# Substitutions in an antibody Fv against a cupin domain protein

The target is an (S)-ureidoglycine aminohydrolase cupin domain-containing protein from Alphaproteobacteria.

Target sequence: MTTIYSNVKDDAGRIKAAVAENGAQSYRRMVWEDQGNSDTAVKAAVWIAEPGVYPYPARALEETFVVMEGEADCRIGEGEKRRIGPGTIVVVPKGATAWLEVLTSFRKFAMVVPKP

Starting Fv, numbered sequentially along each chain: VH: EVQLQQSGPELVQPGASVKISCKTSGYTFTDLYIHWVKQSHGKSLEWIGGIYAGTGSTSYKQSFKDKATLTVDKSSSTAYMELNSLTSEDSAVYYCATKQWRYWGQGTLVTVSA VL: DILLTQSPAILSVSPGERVSFSCRASQSIDNFLHWFQQRINGSPRLLIEYASTLESGIPSRFSGSGSGTDFTLTINSVESEDIADYYCQQVDELPWTFGSGTKLEIK

In silico complex, binder last:
């Protein structure tokens, strides 16, 4: 077990992530990734995006995220569209799709933990 | 489930314009990003551009910037593509697609007669 | 623009055979690649998103693999309904681009 200190605003080592429908590039910075297959890996990351509609395919695992900066509109599965902003916590169920429209420069911290 | 119904085939003369419609149903129209794709003679697919129905904001492939104009009509939940100054090179099937490429219209055949 | 090269242009196989389609990108696109099926007179149908994720409603005999520049679509046991053209598409950067396609024929 290793103690990690990481600031959500630290962008060092970020890598390219999903591209929005309008071509805007997002980035992911891994905070922690346990070695395993997709069903057993624990991952924690900061996601950084500019305005656009981003793909959010069905998750293999439940994802919890908190918005740190910016605003977006979010729909989980067939649910109601909700405005999310700093401090909003969203739990995306395993297997759910989502719709995410990033409205401003945006940053969230997300974690997935396997639940065997 | 999103459905995309395109307008019917067009036979047009060189130099004319054509406006193809793509009527959507089964989803909130203003949340859709609608792509337009050209396919010549059942060959490779070529992205023309896209439009976000919520704002009307467009992106175009550079080679189509002077050829195609994308618009939407929110009141009828319909996207449009207008092709101008048609030549035989524009003869193709044109598709609309949405929901990150998951739903496609049936295609609109445009034939530019010699 | 990112060029996608599909090979071979035509695959001719017997029913029940395993078949693989190749797509090569002119630069790394990570896993930002989709696969489509298009039957004669039909619209493109999304099979695989992001290199390996099977779309809902697509038979499990289809699978995708690869990352970076080299990608493969596989049909484990070809069925007659799989006669179609198959296209890859990159979604890494504008403009979105497609490969030239591979035609699957059944002997």
């Amino acid at each position: 077990m290793t103690t990690i200190y990481s600031n959500v605003k630290d962008d060092a080592g970020r890598i390219k992530a999903a591209v929005a429908e309008n071509g805007a590039q997002s980035y992911r910075r891994m905070v922690w990734e346990d070695q395993g297959n997709s069903d057993t890996a624990v991952k924690a990351a900061v996601w950084i995006a500019e305005p656009g509609v981003y793909p959010y395919p069905a998750r293999a695992l439940e994802e919890t995220f908190v918005v740190m900066e910016g605003e977006a509109d979010c729909r989980i599965g067939e649910g109601e569209k909700r405005r999310i902003g700093p401090g909003t916590i969203v739990v995306v169920p395993k297997g759910a799709t989502a719709w995410l429209e990033v409205l401003t420069s945006f940053r969230k911290f997300a974690m997935v933990v396997p639940k065997p | 489930e999103v459905q995309l119904q395109q307008s019917g085939p067009e036979l047009v003369q060189p130099g004319a314009s054509v406006k193809i419609s793509c009527k959507t149903s089964g989803y909130t129209f203003t949340d859709l990003y609608i792509h337009w794709v050209k396919q010549s003679h059942g060959k490779s697919l070529e992205w023309i551009g896209g439009i976000y129905a919520g704002t009307g904001s467009t992106s175009y492939k550079q080679s189509f910037k002077d050829k195609a104009t994308l618009t939407v009509d929110k009141s009828s939940s319909t996207a449009y593509m207008e092709l101008n100054s048609l030549t035989s090179e524009d003869s193709a099937v044109y598709y609309c697609a949405t929901k990150q490429w998951r739903y496609w219209g049936q295609g609109t055949l445009v034939t530019v007669s010699a | 623009d990112i060029l996608l090269t599909q090979s071979p242009a035509i695959l001719s196989v017997s029913p029940g055979e395993r078949v693989s389609f190749s797509c090569r990108a002119s630069q790394s696109i990570d896993n930002f690649l989709h696969w489509f099926q298009q039957r004669i007179n039909g619209s493109p149908r999304l099979l695989i998103e992001y290199a390996s994720t099977l779309e809902s409603g697509i038979p499990s005999r289809f699978s995708g693999s690869g990352s970076g520049t080299d990608f493969t679509l596989t049909i484990n046991s070809v069925e007659s309904e799989d006669i179609a053209d198959y296209y890859c598409q990159q979604v890494d950067e504008l403009p979105w681009t497609f490969g030239s396609g591979t035609k699957l024929e059944i002997k």

Every binding outcome here is computed from predicted structures, and nothing is measured.

## Design 1: heavy-chain Y33S and Q100H

With heavy-chain Y33S and Q100H, predicted affinity is lower than for the starting Fv, which remains the parent sequence. Heavy-chain Tyr33 originally rests against target Glu21 and Asn22, while heavy-chain Gln100 contacts target Glu21 and Pro55. The variant cannot be placed reliably on the target. Losing the tyrosine ring may leave a gap, but either substitution could be responsible.

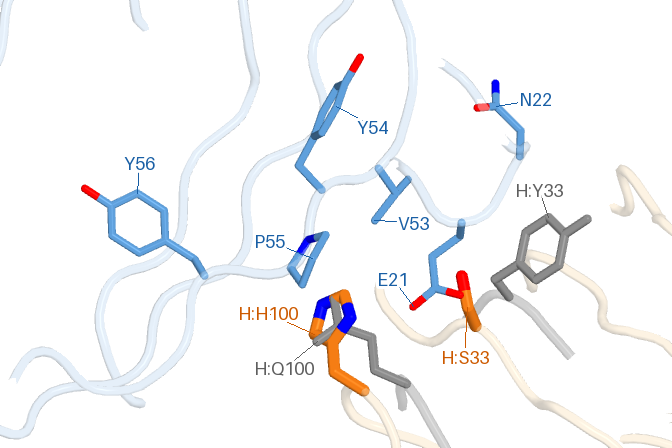
Heavy-chain Y33S and Q100H near target Glu21, Asn22 and Pro55, with old side chains gray, new ones orange and target residues blue. Here and below, any dashes link polar atoms that lie close in one sampled model; only those that persist from model to model count as bonds in the text.

## Design 2: heavy-chain Y27N and D31E

Heavy-chain Y27N and D31E leave predicted affinity about the same and are not kept. Heavy-chain Asn27 loses the tyrosine's hydrogen bond to target Arg75, while heavy-chain Glu31 preserves salt bridges to target Arg75 and Lys81. That hydrogen bond therefore seems dispensable here.

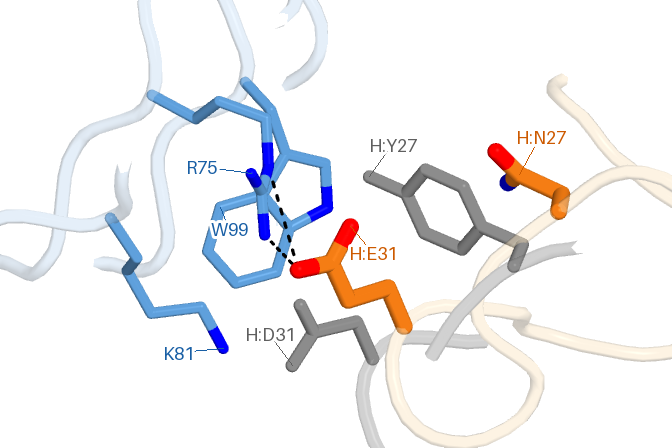
Heavy-chain Y27N and D31E beside target Arg75, Lys81 and Trp99.

## Design 3: heavy-chain D31V and light-chain F32I

Combining heavy-chain D31V with light-chain F32I gives a far poorer predicted binder, which is discarded. No dependable complex emerges. Valine cannot form the aspartate's salt bridges, and isoleucine removes the ring lying against target Ala17 and Ala18, so either loss may matter.

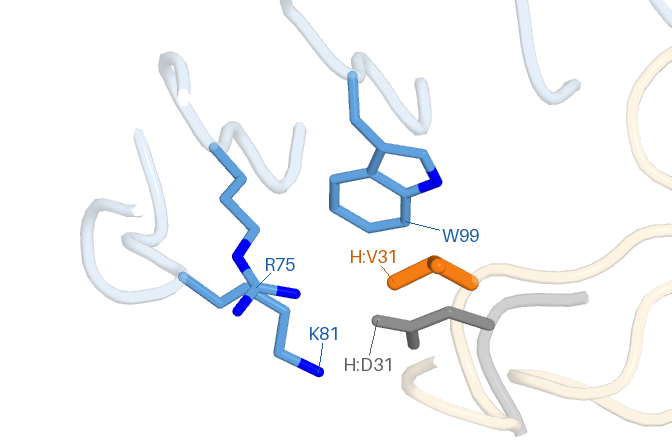
Heavy-chain D31V beside target Arg75, Lys81 and Trp99.

## Design 4: heavy-chain G56D and K99F

Heavy-chain G56D with K99F is expected to enhance affinity, and this design becomes the parent sequence. Heavy-chain Lys99 only grazes target Glu21, whereas the phenylalanine makes a backbone hydrogen bond to it and lies against target Pro55, Tyr56 and Pro57. Light-chain Tyr50 leaves those prolines.

This ring-rich patch probably suits a nonpolar side chain better than a charged one. Heavy-chain position 56 makes no lasting contact before or after, although an indirect contribution remains possible.

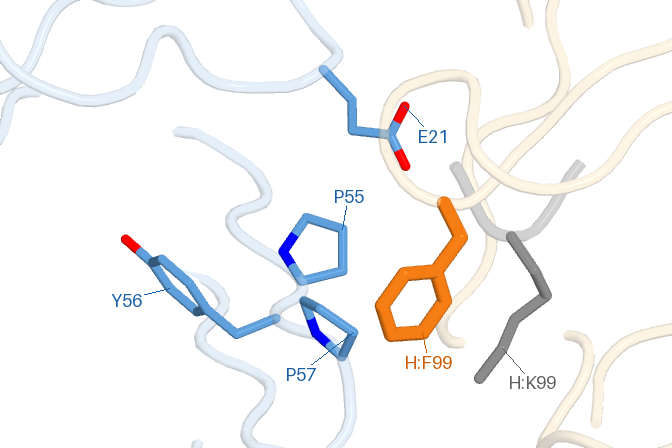
Heavy-chain K99F with target Glu21, Pro55, Tyr56 and Pro57.

## Design 5: heavy-chain Y33H and light-chain Y50M

After heavy-chain Y33H and light-chain Y50M, predicted affinity is lower, so the parent sequence stands. Heavy-chain His33 keeps target Glu21 but trades Asn22 for Val53. Light-chain Met50 reaches target Pro55 but lacks the tyrosine's hydrogen bond to the target Val19 backbone. Heavy-chain Gln100 also loses its bond there, and this weaker anchoring may contribute.

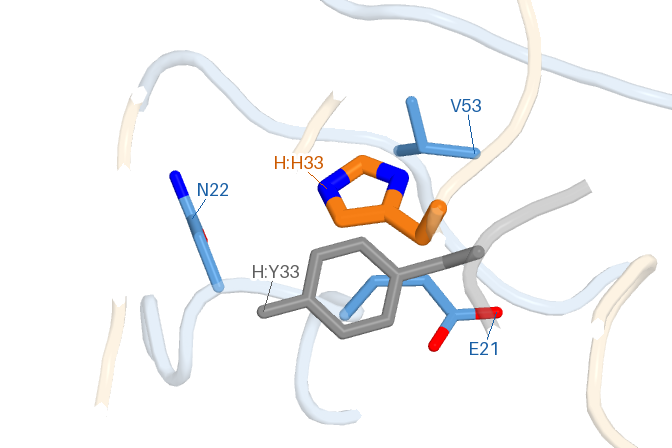
Heavy-chain Y33H among target Glu21, Asn22 and Val53.

## Design 6: heavy-chain R102P

Heavy-chain R102P alone is expected to reduce affinity and is dropped. The arginine's contact with target Pro57 disappears, as does that of heavy-chain Tyr33 with target Asn22. Proline probably lacks the reach, and its constrained backbone may also distort CDR-H3, the third heavy-chain binding loop.

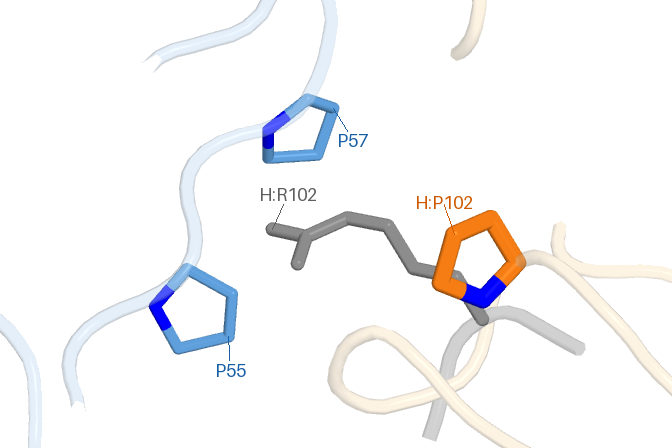
Heavy-chain R102P near target Pro55 and Pro57.

## Design 7: heavy-chain Y27F and H35R, light-chain L94Y

Heavy-chain Y27F and H35R plus light-chain L94Y make a much poorer predicted binder, and none is retained. In the parent sequence, heavy-chain Tyr27 only brushes the target, heavy-chain His35 hydrogen-bonds to target Glu21, and light-chain Leu94 sits against target Gly23. The larger arginine and tyrosine may crowd these last two sites, but the variant's placement is too uncertain to tell.

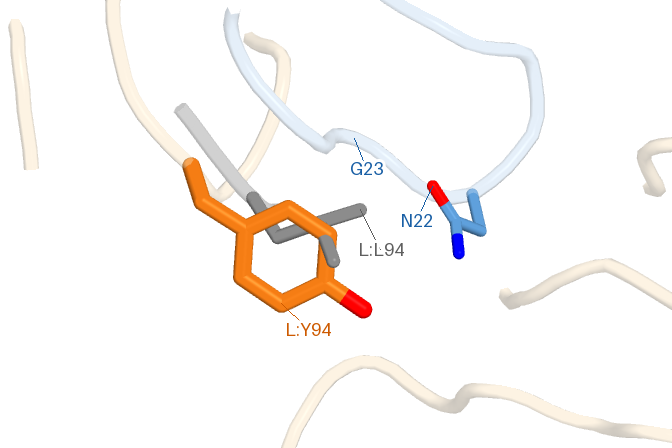
Light-chain L94Y beside target Asn22 and Gly23.

## Design 8: heavy-chain Q100L and R102M

With heavy-chain Q100L and R102M, predicted affinity is higher, and both enter the parent sequence. Heavy-chain Leu100 gives up a hydrogen bond to target Val19, keeps the contacts with Glu21 and Pro55, and adds Pro57. Heavy-chain Met102 touches target Pro57 as arginine does. Nonpolar packing around the prolines plausibly outweighs the lost bond, though neither substitution can be credited alone.

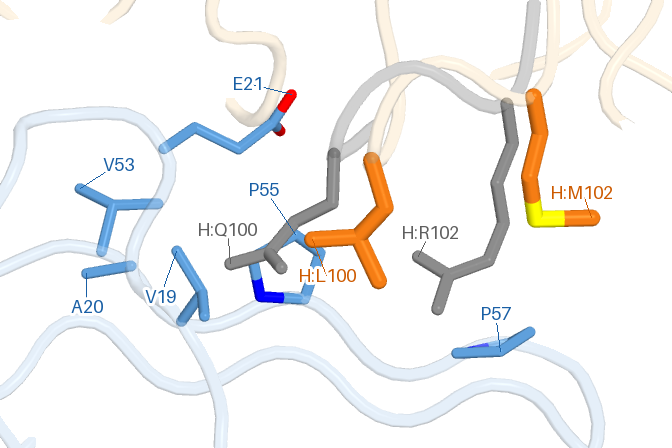
Heavy-chain Q100L and R102M with target Val19, Glu21, Pro55 and Pro57.

## Design 9: heavy-chain F99W and light-chain W96H

Pairing heavy-chain F99W with light-chain W96H is expected to reduce affinity sharply, and the pair is rejected. The new heavy-chain tryptophan leaves target Pro55, Tyr56 and Pro57 for the target's own Trp99. Light-chain His96 loses the packing against target Val19 and Gly23. One ring may be too large for its site and the other too small.

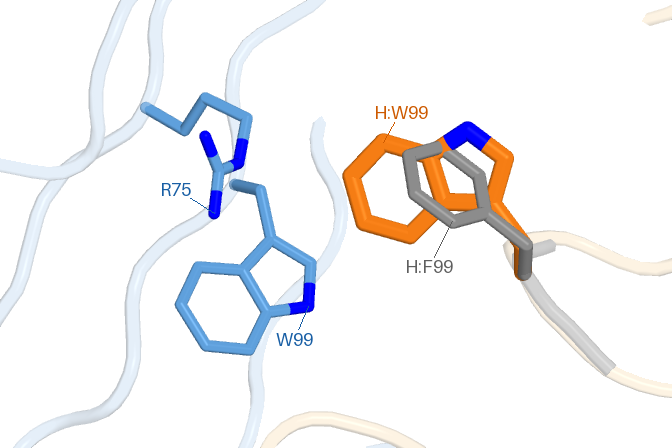
Heavy-chain F99W near target Arg75 and Trp99, with the old binder overlaid on the new pose.

## Design 10: light-chain F32L

The single substitution light-chain F32L yields a better predicted binder and is carried forward. Leucine keeps contact with target Lys16 and exchanges Ala17 for Val19. Light-chain Asp30 gains a salt bridge to target Lys16, and light-chain Tyr50 gains a hydrogen bond to the target Val19 backbone. The smaller side chain may let these neighbours settle against the target strand.

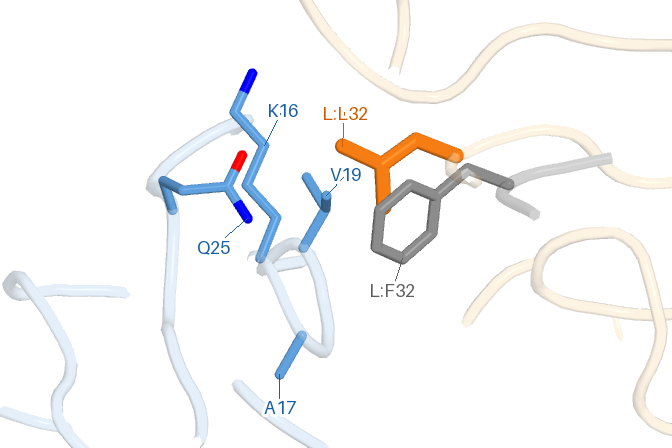
Light-chain F32L beside target Lys16, Ala17 and Val19.

## Design 11: light-chain T53S

Light-chain T53S leaves predicted affinity essentially unchanged, and the parent sequence keeps threonine. Neither residue makes a persistent target contact, which probably explains why the methyl group matters little.

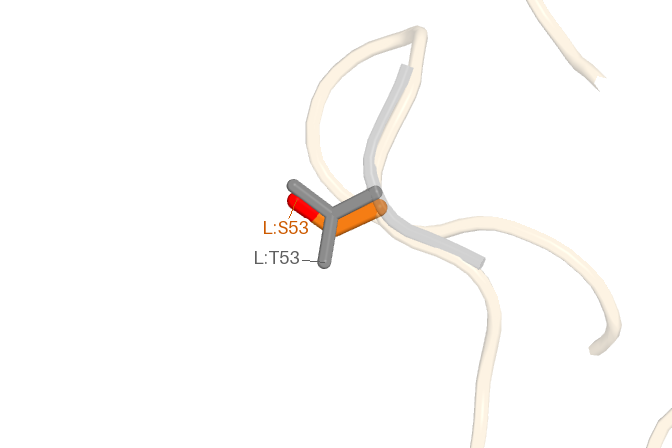
Light-chain T53S, with no target residue close enough to draw.

## Design 12: heavy-chain Y33D and L100Q, light-chain L32I

With heavy-chain Y33D and L100Q and light-chain L32I, predicted affinity is far lower, and all are set aside. The new contacts cannot be modelled reliably. Aspartate may repel target Glu21, glutamine restores polarity beside target Pro55, and isoleucine may fit poorly against target Lys16 and Val19. Their effects cannot be separated.

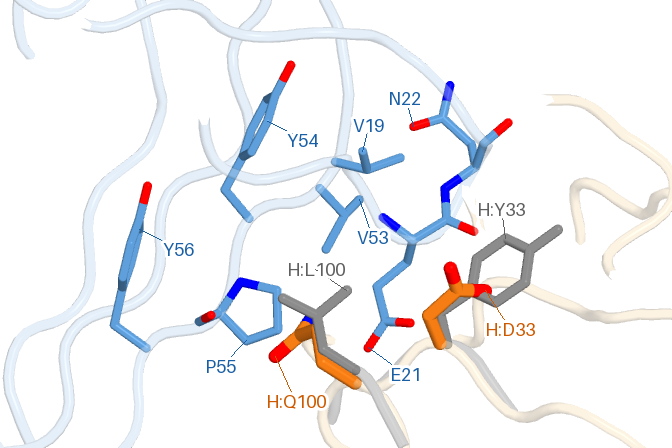
Heavy-chain Y33D and L100Q near target Glu21, Asn22 and Pro55, with the variant overlaid on the earlier pose.

## Design 13: light-chain D30R and Y50F

Light-chain D30R and Y50F produce a far poorer predicted binder and are not adopted. Light-chain Arg30 hydrogen-bonds to target Gln25 and the backbone of Lys16 and Ala17, but forfeits the Lys16 salt bridge. Light-chain Phe50, lacking a hydroxyl, loses the bond to target Val19 and the contact with Ala18. The binder shifts, and heavy-chain Phe99 loses contacts with target Glu21, Pro55 and Tyr56. The new hydrogen bonds apparently cannot compensate.

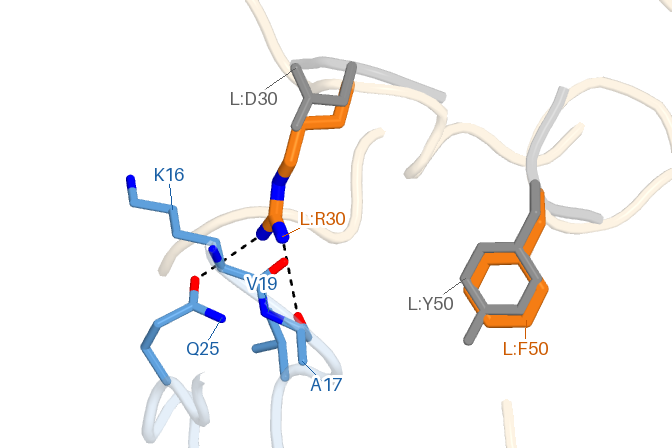
Light-chain D30R and Y50F near target Lys16, Ala17, Val19 and Gln25, with the old binder overlaid on the new pose.

## Design 14: heavy-chain D31E

On its own, heavy-chain D31E is expected to reduce affinity, so aspartate stays. Both acids form a salt bridge with target Arg75 and contact target Trp99, and heavy-chain Thr28 even gains a hydrogen bond to that arginine. The contacts do not explain the decline. The same substitution belongs to a neutral pair in design 2, so its effect may depend on context.

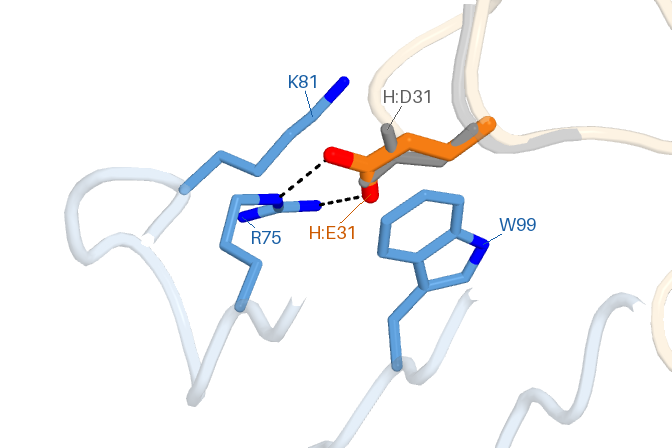
Heavy-chain D31E with target Arg75, Lys81 and Trp99.

## Design 15: heavy-chain F99L and M102R, light-chain N31D

Heavy-chain F99L and M102R with light-chain N31D give higher predicted affinity and a new parent sequence. Heavy-chain Leu99 retains target Glu21 and Pro55 but releases Tyr56 and Pro57. Heavy-chain Arg102 takes over methionine's contact with target Pro57. Light-chain Asn31 skims target Lys16, whereas aspartate makes no stable contact. These contacts do not account for the gain, although longer-range attraction between the aspartate and that lysine is possible.

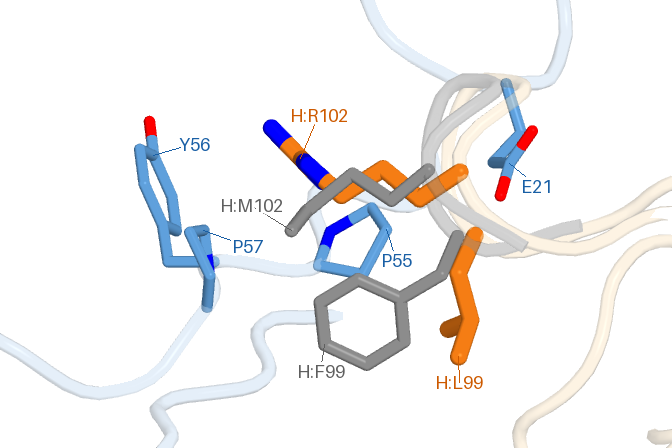
Heavy-chain F99L and M102R with target Glu21, Pro55, Tyr56 and Pro57.

## Design 16: heavy-chain Y52H and L100G, light-chain D30N

Introducing heavy-chain Y52H and L100G with light-chain D30N lowers predicted affinity, leaving the parent sequence in place. Heavy-chain His52 still bonds to target Glu101 but loses Val53. Heavy-chain Gly100 keeps the backbone bond to target Glu21 but none of leucine's packing against Val19, Glu21 and Pro55. Light-chain Asn30 scarcely reaches target Lys16, and heavy-chain Leu99 loses its contacts too. Reduced packing across these sites is a likely cause.

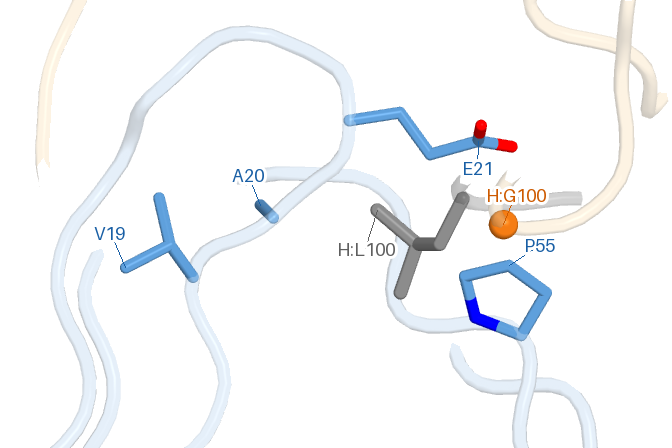
Heavy-chain L100G among target Val19, Ala20, Glu21 and Pro55.

## The final sequence and what the target wants

Design 15 is the best overall, a far better predicted binder than the starting Fv, with a confidently modelled interface. It carries heavy-chain G56D, K99L and Q100L and light-chain N31D and F32L.

Final sequence: VH: EVQLQQSGPELVQPGASVKISCKTSGYTFTDLYIHWVKQSHGKSLEWIGGIYAGTDSTSYKQSFKDKATLTVDKSSSTAYMELNSLTSEDSAVYYCATLLWRYWGQGTLVTVSA VL: DILLTQSPAILSVSPGERVSFSCRASQSIDDLLHWFQQRINGSPRLLIEYASTLESGIPSRFSGSGSGTDFTLTINSVESEDIADYYCQQVDELPWTFGSGTKLEIK

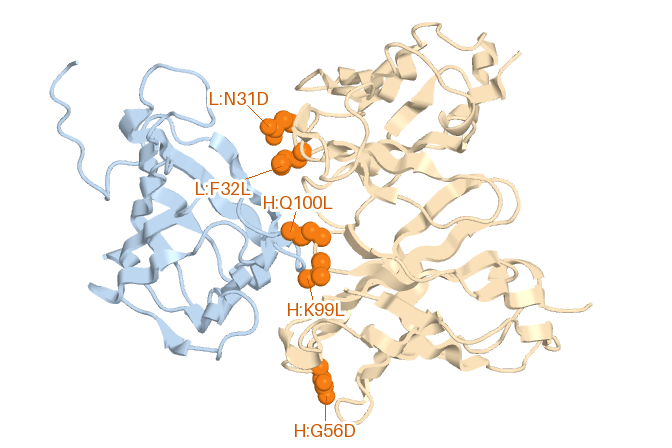
The final complex, with the target pale blue, the binder pale orange and side chains that differ from the start as orange spheres.

The predictions favor nonpolar side chains such as leucine at heavy-chain positions 99 and 100, covering target Pro55 while their backbones bond to target Glu21. A long side chain at heavy-chain position 102, arginine or methionine, reaches target Pro57. The favored designs also retain heavy-chain Tyr33 and His35 at target Glu21, heavy-chain Tyr52 at target Val53 and Glu101, and heavy-chain Asp31 opposite target Arg75.

Along target Lys16 to Gly23, the predictions prefer light-chain Leu32 to phenylalanine. It is accompanied by acidic light-chain residues near target Lys16, light-chain Tyr50 bonding to the target Val19 backbone, and light-chain Leu94 and Trp96 against target Gly23.

Heavy-chain R102P and D31E each lower predicted affinity alone and are the clearest substitutions to avoid. Combined substitutions suggest, less firmly, avoiding replacement of either heavy-chain Tyr33 or light-chain Tyr50, positive charge facing target Lys16, tryptophan at heavy-chain position 99, and glycine at heavy-chain position 100.